Biochemist: How does a binder grip a surface that mixes acidic side chains with aromatic and aliphatic ones? That is the problem at this site on ABHD10, a gammaproteobacterial protein annotated as a palmitoyl-protein thioesterase.

The target sequence is: MINPTVVFSHGQESGPWGTKINAMSKEAQSLGFEVESIDYQGISDPTERVQKLEKFCSKLEKPPVLIGSSMGGYVATAAAMNVNAIGLFVLAPAYFMPGYEDLMPAPPKIPIVIVHGWRDDVVPVSNSIRFASDCYAELHIVDGDHRLTSNIKEINFFLKNFLTRIVG

The starting nanobody, numbered sequentially along its chain, is: QVQLQESGGGLVQPGGSLRLSCAASGTLSGIFYLGWYRQAPGKERELVASISSRGRIHYAESVEGRFTISRDNVKNTLYLQMNSLKPEDTAMYYCRDMFGSSWGQGTQVTVSS

Structural biologist: The site runs mostly across loops, with a few helical residues. Every structure and outcome here is computed by a structure prediction model, and no binding has been measured.

Biochemist: With that nanobody as the baseline, what does H to S at position 58, in CDR2, do?

Structural biologist: The predicted effect is neutral, so the baseline stays. The histidine rests against target G99, which serine hardly reaches. Binder S101 loses its hydrogen bonds to target E13, while binder R96 gains one to the backbone of target D121.

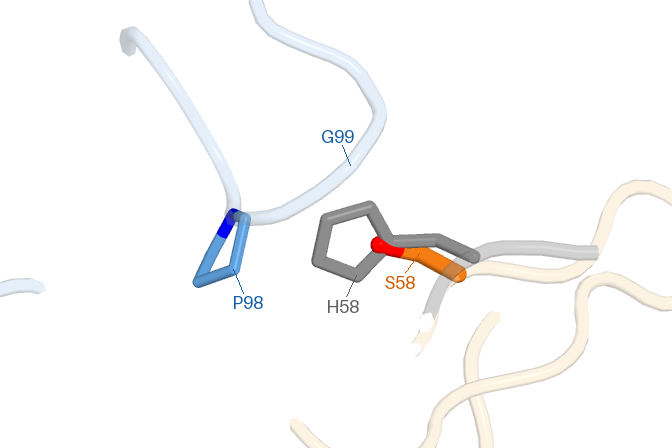
H to S at position 58 near target P98 and G99, with the old side chain gray, the new one orange and target residues blue. Only one of the repeated predictions is pictured each time, with dashes for its possible hydrogen bonds; the text counts only contacts that most of the models share.

Biochemist: And Y to G at position 33, in CDR1?

Structural biologist: Predicted binding is about the same, and the tyrosine is kept. Its packing against target P46 and Y100 all but vanishes. However, binder F32 now meets Y100, and binder R96 and W103 hydrogen-bond to target D121, which may compensate.

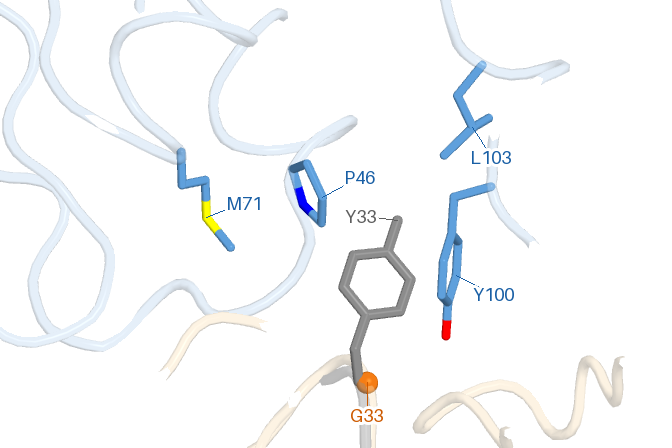
Y to G at position 33, with target P46, M71, Y100 and L103.

Biochemist: What about I to L at position 31, in the same loop?

Structural biologist: Again the predicted effect is neutral, and the baseline holds. Isoleucine grazes target Q12, whereas leucine lies against E13. Binder F32 gains a backbone hydrogen bond to Q12, but binder S101 loses its bonds to E13.

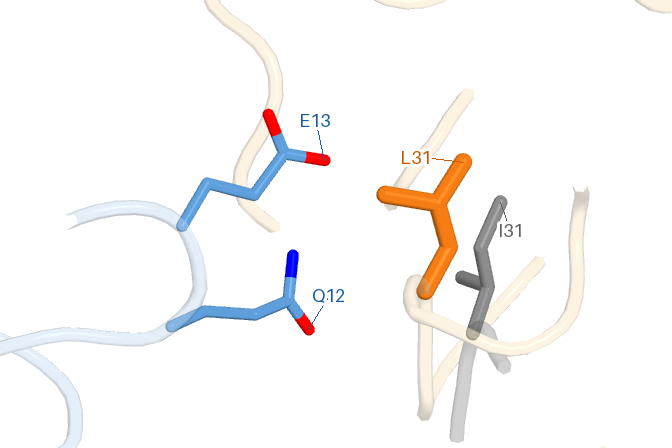
I to L at position 31, beside target Q12 and E13.

Biochemist: Suppose we take Y to K at position 33.

Structural biologist: That variant is a far poorer predicted binder, and no reliable complex emerges. The tyrosine sits against target P46 and Y100. Since glycine is tolerated, the likely trouble is placing a positive charge among those rings, rather than losing the aromatic group.

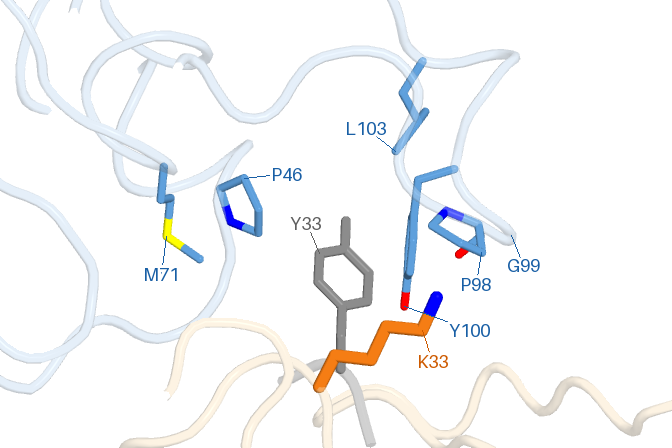
Y to K at position 33, with target residues including P46 and Y100.

Biochemist: How does R to Q at position 56, in CDR2, fare?

Structural biologist: There is essentially no predicted change, and arginine stays. It forms a salt bridge with target D102, hydrogen-bonds to G99 and Y100, and lies along Y100. Glutamine retains only a faint touch on Y100. The contacts don't explain why that costs so little.

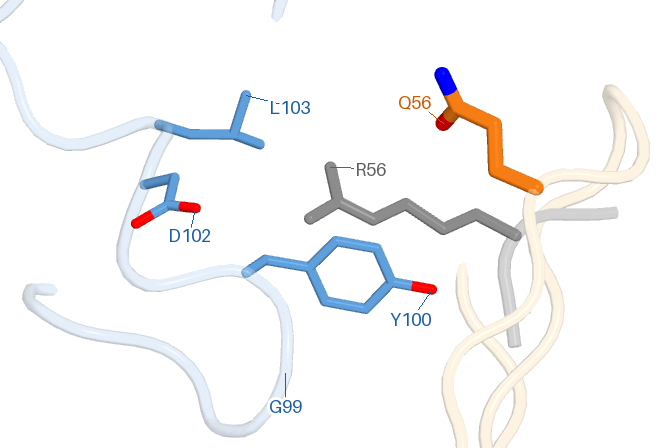
R to Q at position 56, near target G99, Y100, D102 and L103.

Biochemist: What happens with S to R at position 50 plus I to F at position 51?

Structural biologist: The predicted effect is strongly negative, with no trustworthy binding arrangement. Both original CDR2 residues lie at the fringe of target Y100, and the serine also skims P98. Larger side chains may crowd that loop, but neither mutation can be blamed individually.

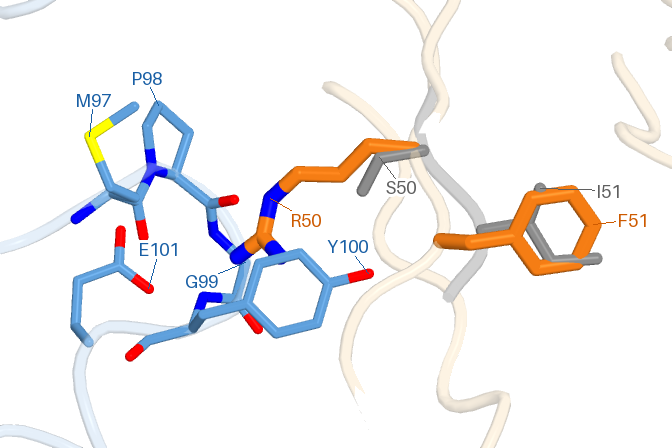
S to R at position 50 and I to F at position 51, overlaid on the earlier design's pose beside target M97 through E101.

Biochemist: And S to L at position 50 with R to H at position 54, also in CDR2?

Structural biologist: The pair is neutral in the predictions and isn't adopted. Leucine settles against target Y100, while histidine gives up the arginine's salt bridges to target D45 and E48. Binder M98 leaves Y100, and binder S101 loses its bonds to E13. Gains and losses may cancel.

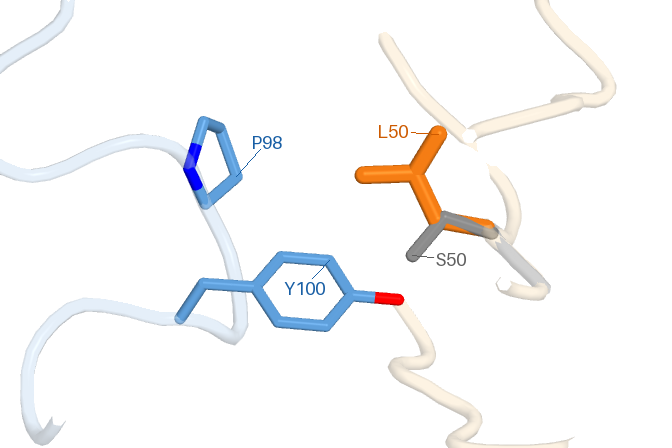
S to L at position 50, next to target P98 and Y100.

Biochemist: In CDR3, what comes of G to S at the binder's position 100?

Structural biologist: This is a better predicted binder, and it becomes the baseline. The serine itself only brushes target V122. Elsewhere, binder S29 and F32 gain backbone hydrogen bonds to target S44 and Q12 respectively, and binder H58 meets target P98, although some other contacts go. Serine is less flexible than glycine, so it may help indirectly by shaping the loop.

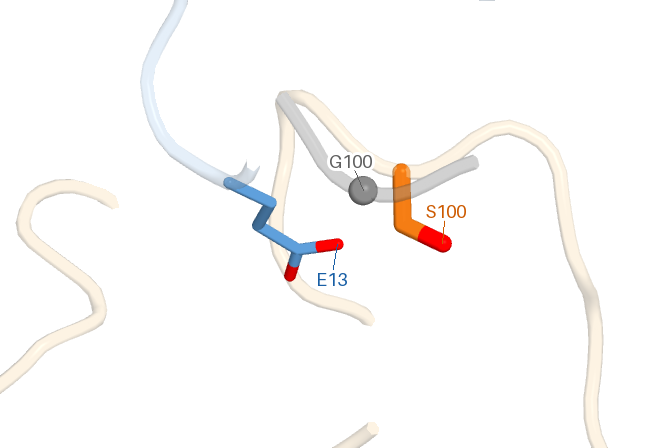
G to S at binder position 100, with target E13.

Biochemist: What about Y to L at position 33 together with R to K at position 54?

Structural biologist: The predicted effect is positive, and both enter the baseline. Leucine preserves the packing on target Y100 with a smaller, nonpolar side chain. Lysine keeps the salt bridge to target E48 but simply rests against D45. Binder F32 shifts from target S44 and D45 toward M71, and binder S53 gains a hydrogen bond to S44. The credit can't be divided between the mutations.

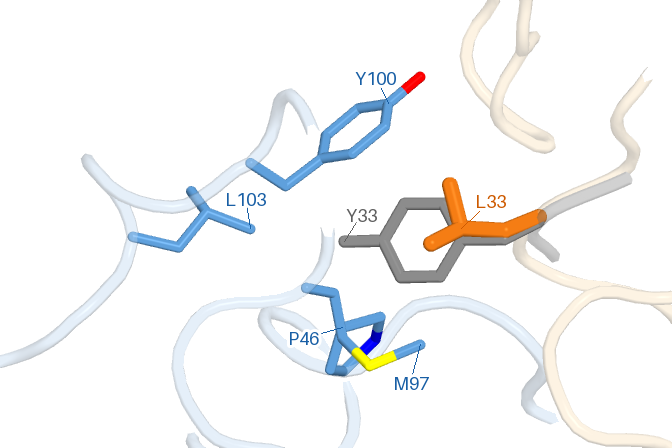
Y to L at position 33, with target P46, M97, Y100 and L103.

Biochemist: How does M to I at the binder's position 98, in CDR3, turn out?

Structural biologist: It gives a much poorer predicted binder. Either residue makes only glancing contact around target M97 and V122, but with isoleucine, binder S50 and R56 lose hydrogen bonds to target Y100. A side chain branched close to the backbone may alter how the loop seats the nanobody.

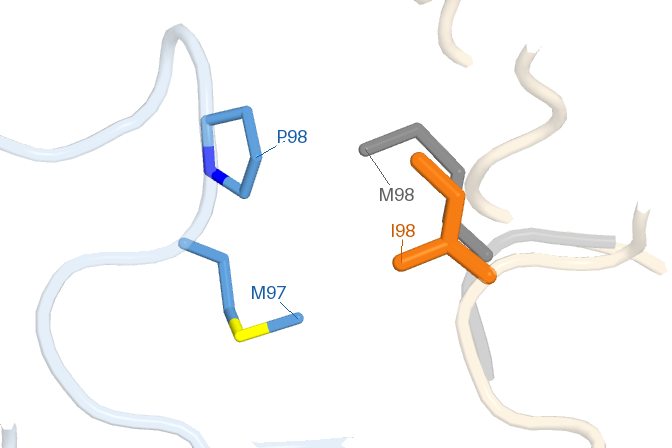
M to I at binder position 98, near target M97 and P98.

Biochemist: Next door, what does D to H at position 97 do?

Structural biologist: Its predicted effect is sharply negative. The aspartate hydrogen-bonds to target Q12, despite sitting near the like charge of E13. Histidine removes that repulsion and bonds to E13, but merely leans on Q12. The bond to Q12 may matter more than the charge clash.

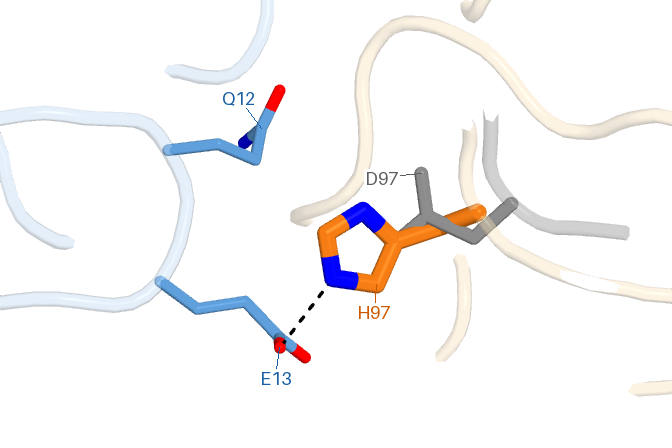
D to H at position 97, beside target Q12 and E13.

Biochemist: And S to D at position 52, in CDR2?

Structural biologist: That makes a poorer predicted binder. Aspartate keeps the serine's packing on target Y100 and adds a hydrogen bond to it, but binder S50 loses its own. One bond apparently replaces another, perhaps at the price of stripping water from a carboxylate.

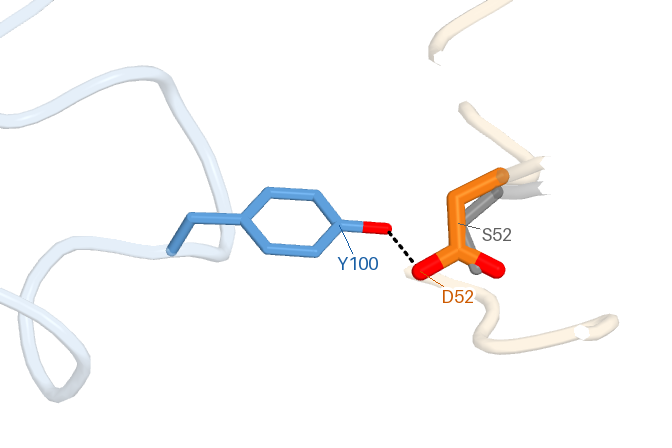
S to D at position 52, against target Y100.

Biochemist: What about D to E at position 97?

Structural biologist: The variant is a far poorer predicted binder. Glutamate, longer by one carbon, lies against target E13, retaining the repulsion while missing the bond to Q12. Binder F32, S50 and R96 also lose hydrogen bonds, to target Q12, Y100 and D121 respectively. Having the same charge is evidently not enough.

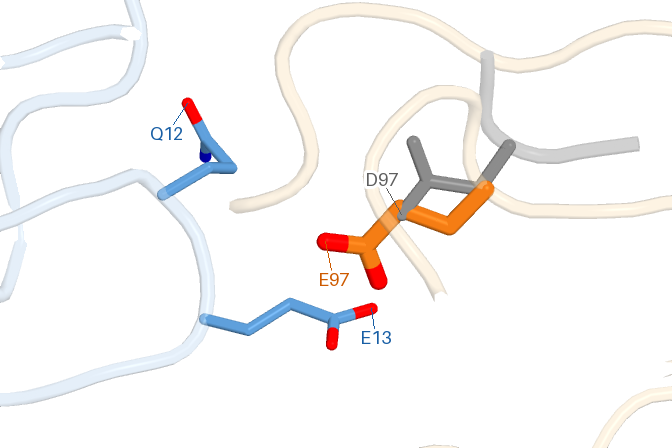
D to E at position 97, with target Q12 and E13.

Biochemist: What follows from L to R at position 33?

Structural biologist: A large negative predicted effect, and no dependable model of the complex. The leucine packs against target Y100. Arginine fares as lysine does, supporting the inference that this spot rejects long, positively charged side chains, however acidic the wider site is.

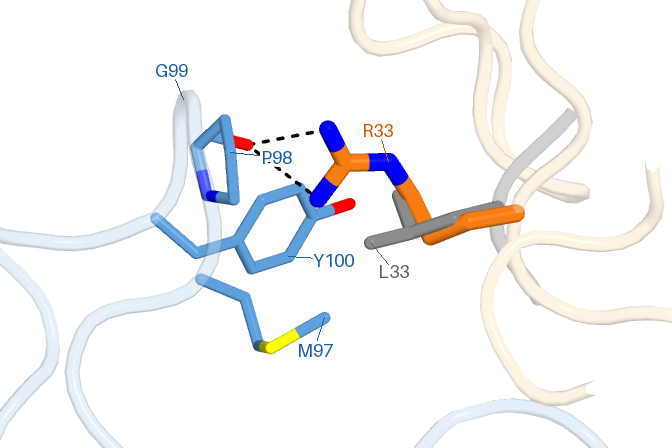
L to R at position 33, with target M97, P98, G99 and Y100.

Biochemist: How about S to A at position 53, in CDR2?

Structural biologist: The predicted effect is negative. Removing the hydroxyl removes the hydrogen bond to target S44, and the bond from binder S50 to target Y100 disappears too. That small polar anchor probably helps hold CDR2 in place.

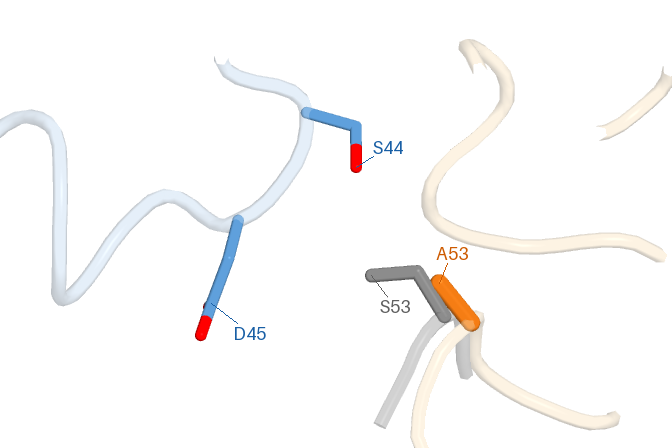
S to A at position 53, near target S44 and D45.

Biochemist: And F to T at position 32, in CDR1?

Structural biologist: We get a much poorer predicted binder. Phenylalanine packs against target P46 and M71. Threonine still reaches both and adds hydrogen bonds to target Q12 and the S44 backbone, but binder S50 and R56 lose bonds to Y100. The new polar contacts seem not to replace a large hydrophobic ring.

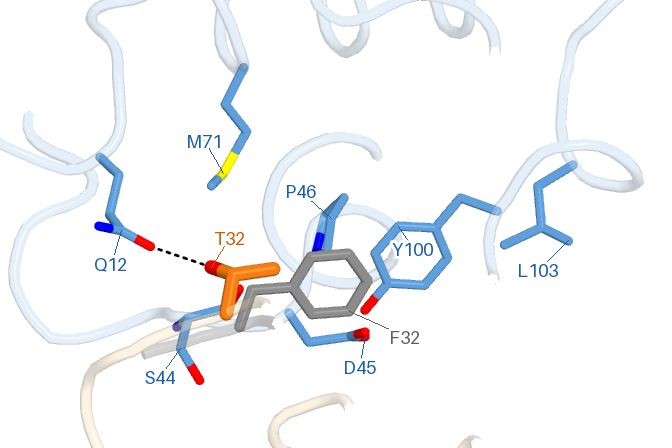
F to T at position 32, with target residues including Q12, S44, P46 and M71.

Biochemist: What does D to T at position 97 give?

Structural biologist: The predicted effect is strongly negative. Threonine hydrogen-bonds to target E13 instead of Q12, and binder S50 loses its bond to Y100. Histidine, glutamate and threonine all forfeit the side chain's bond to Q12, suggesting that aspartate's particular reach and geometry are what count.

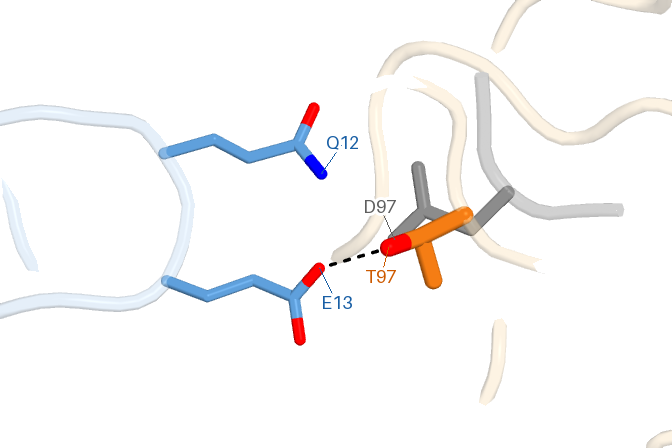
D to T at position 97, next to target Q12 and E13.

Biochemist: And I to T at position 57, in CDR2?

Structural biologist: It yields a better predicted binder and is carried forward. Both residues make only marginal contact with target Y100, so the contacts don't account for the gain.

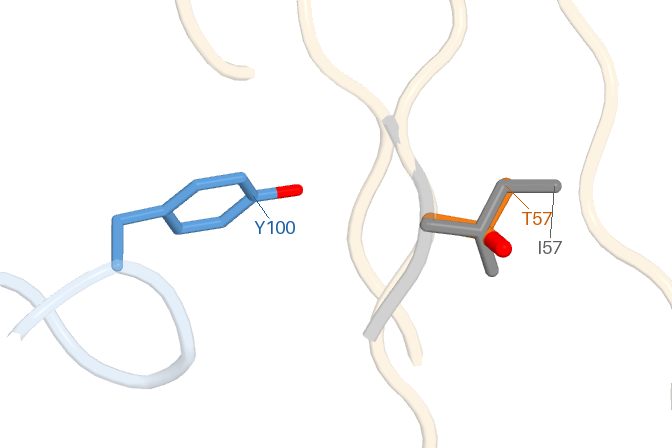
I to T at position 57, near target Y100.

Biochemist: Which design comes out best overall?

Structural biologist: That one, combining Y to L at position 33, R to K at position 54, I to T at position 57 and G to S at position 100. It is a far better predicted binder than the starting nanobody, with a confidently modelled interface.

Its sequence is: QVQLQESGGGLVQPGGSLRLSCAASGTLSGIFLLGWYRQAPGKERELVASISSKGRTHYAESVEGRFTISRDNVKNTLYLQMNSLKPEDTAMYYCRDMFSSSWGQGTQVTVSS

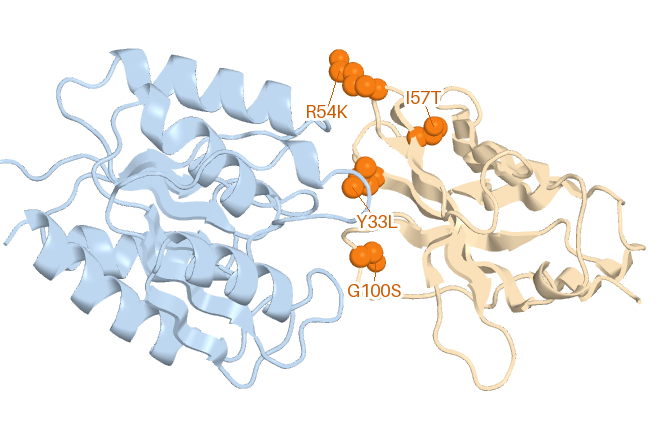
The final complex, with the target pale blue, the binder pale orange and side chains that differ from the start as orange spheres.

Biochemist: So what does this target want from a binder?

Structural biologist: The predictions favor hydrophobic packing framed by well-placed hydrogen bonds. Binder F32 covers target P46 and M71, while binder F99, never varied, lies against target Q12, M71, A94 and M97. Target Y100 is surrounded by binder L33, S50, S52 and R56. Serine at 53 bonds to target S44, and aspartate at 97 to Q12. Binder K54 and R56 pair with target E48 and D102, though the salt bridge from 56 appears dispensable.

Away from the main contacts, they favor methionine at binder position 98, serine at 100 and threonine at 57. They disfavor positive charge at 33, aspartate at 52, threonine in place of the ring at 32, and arginine at 50 combined with phenylalanine at 51. They also favor leaving D97 alone, even though its charge looks misplaced beside target E13.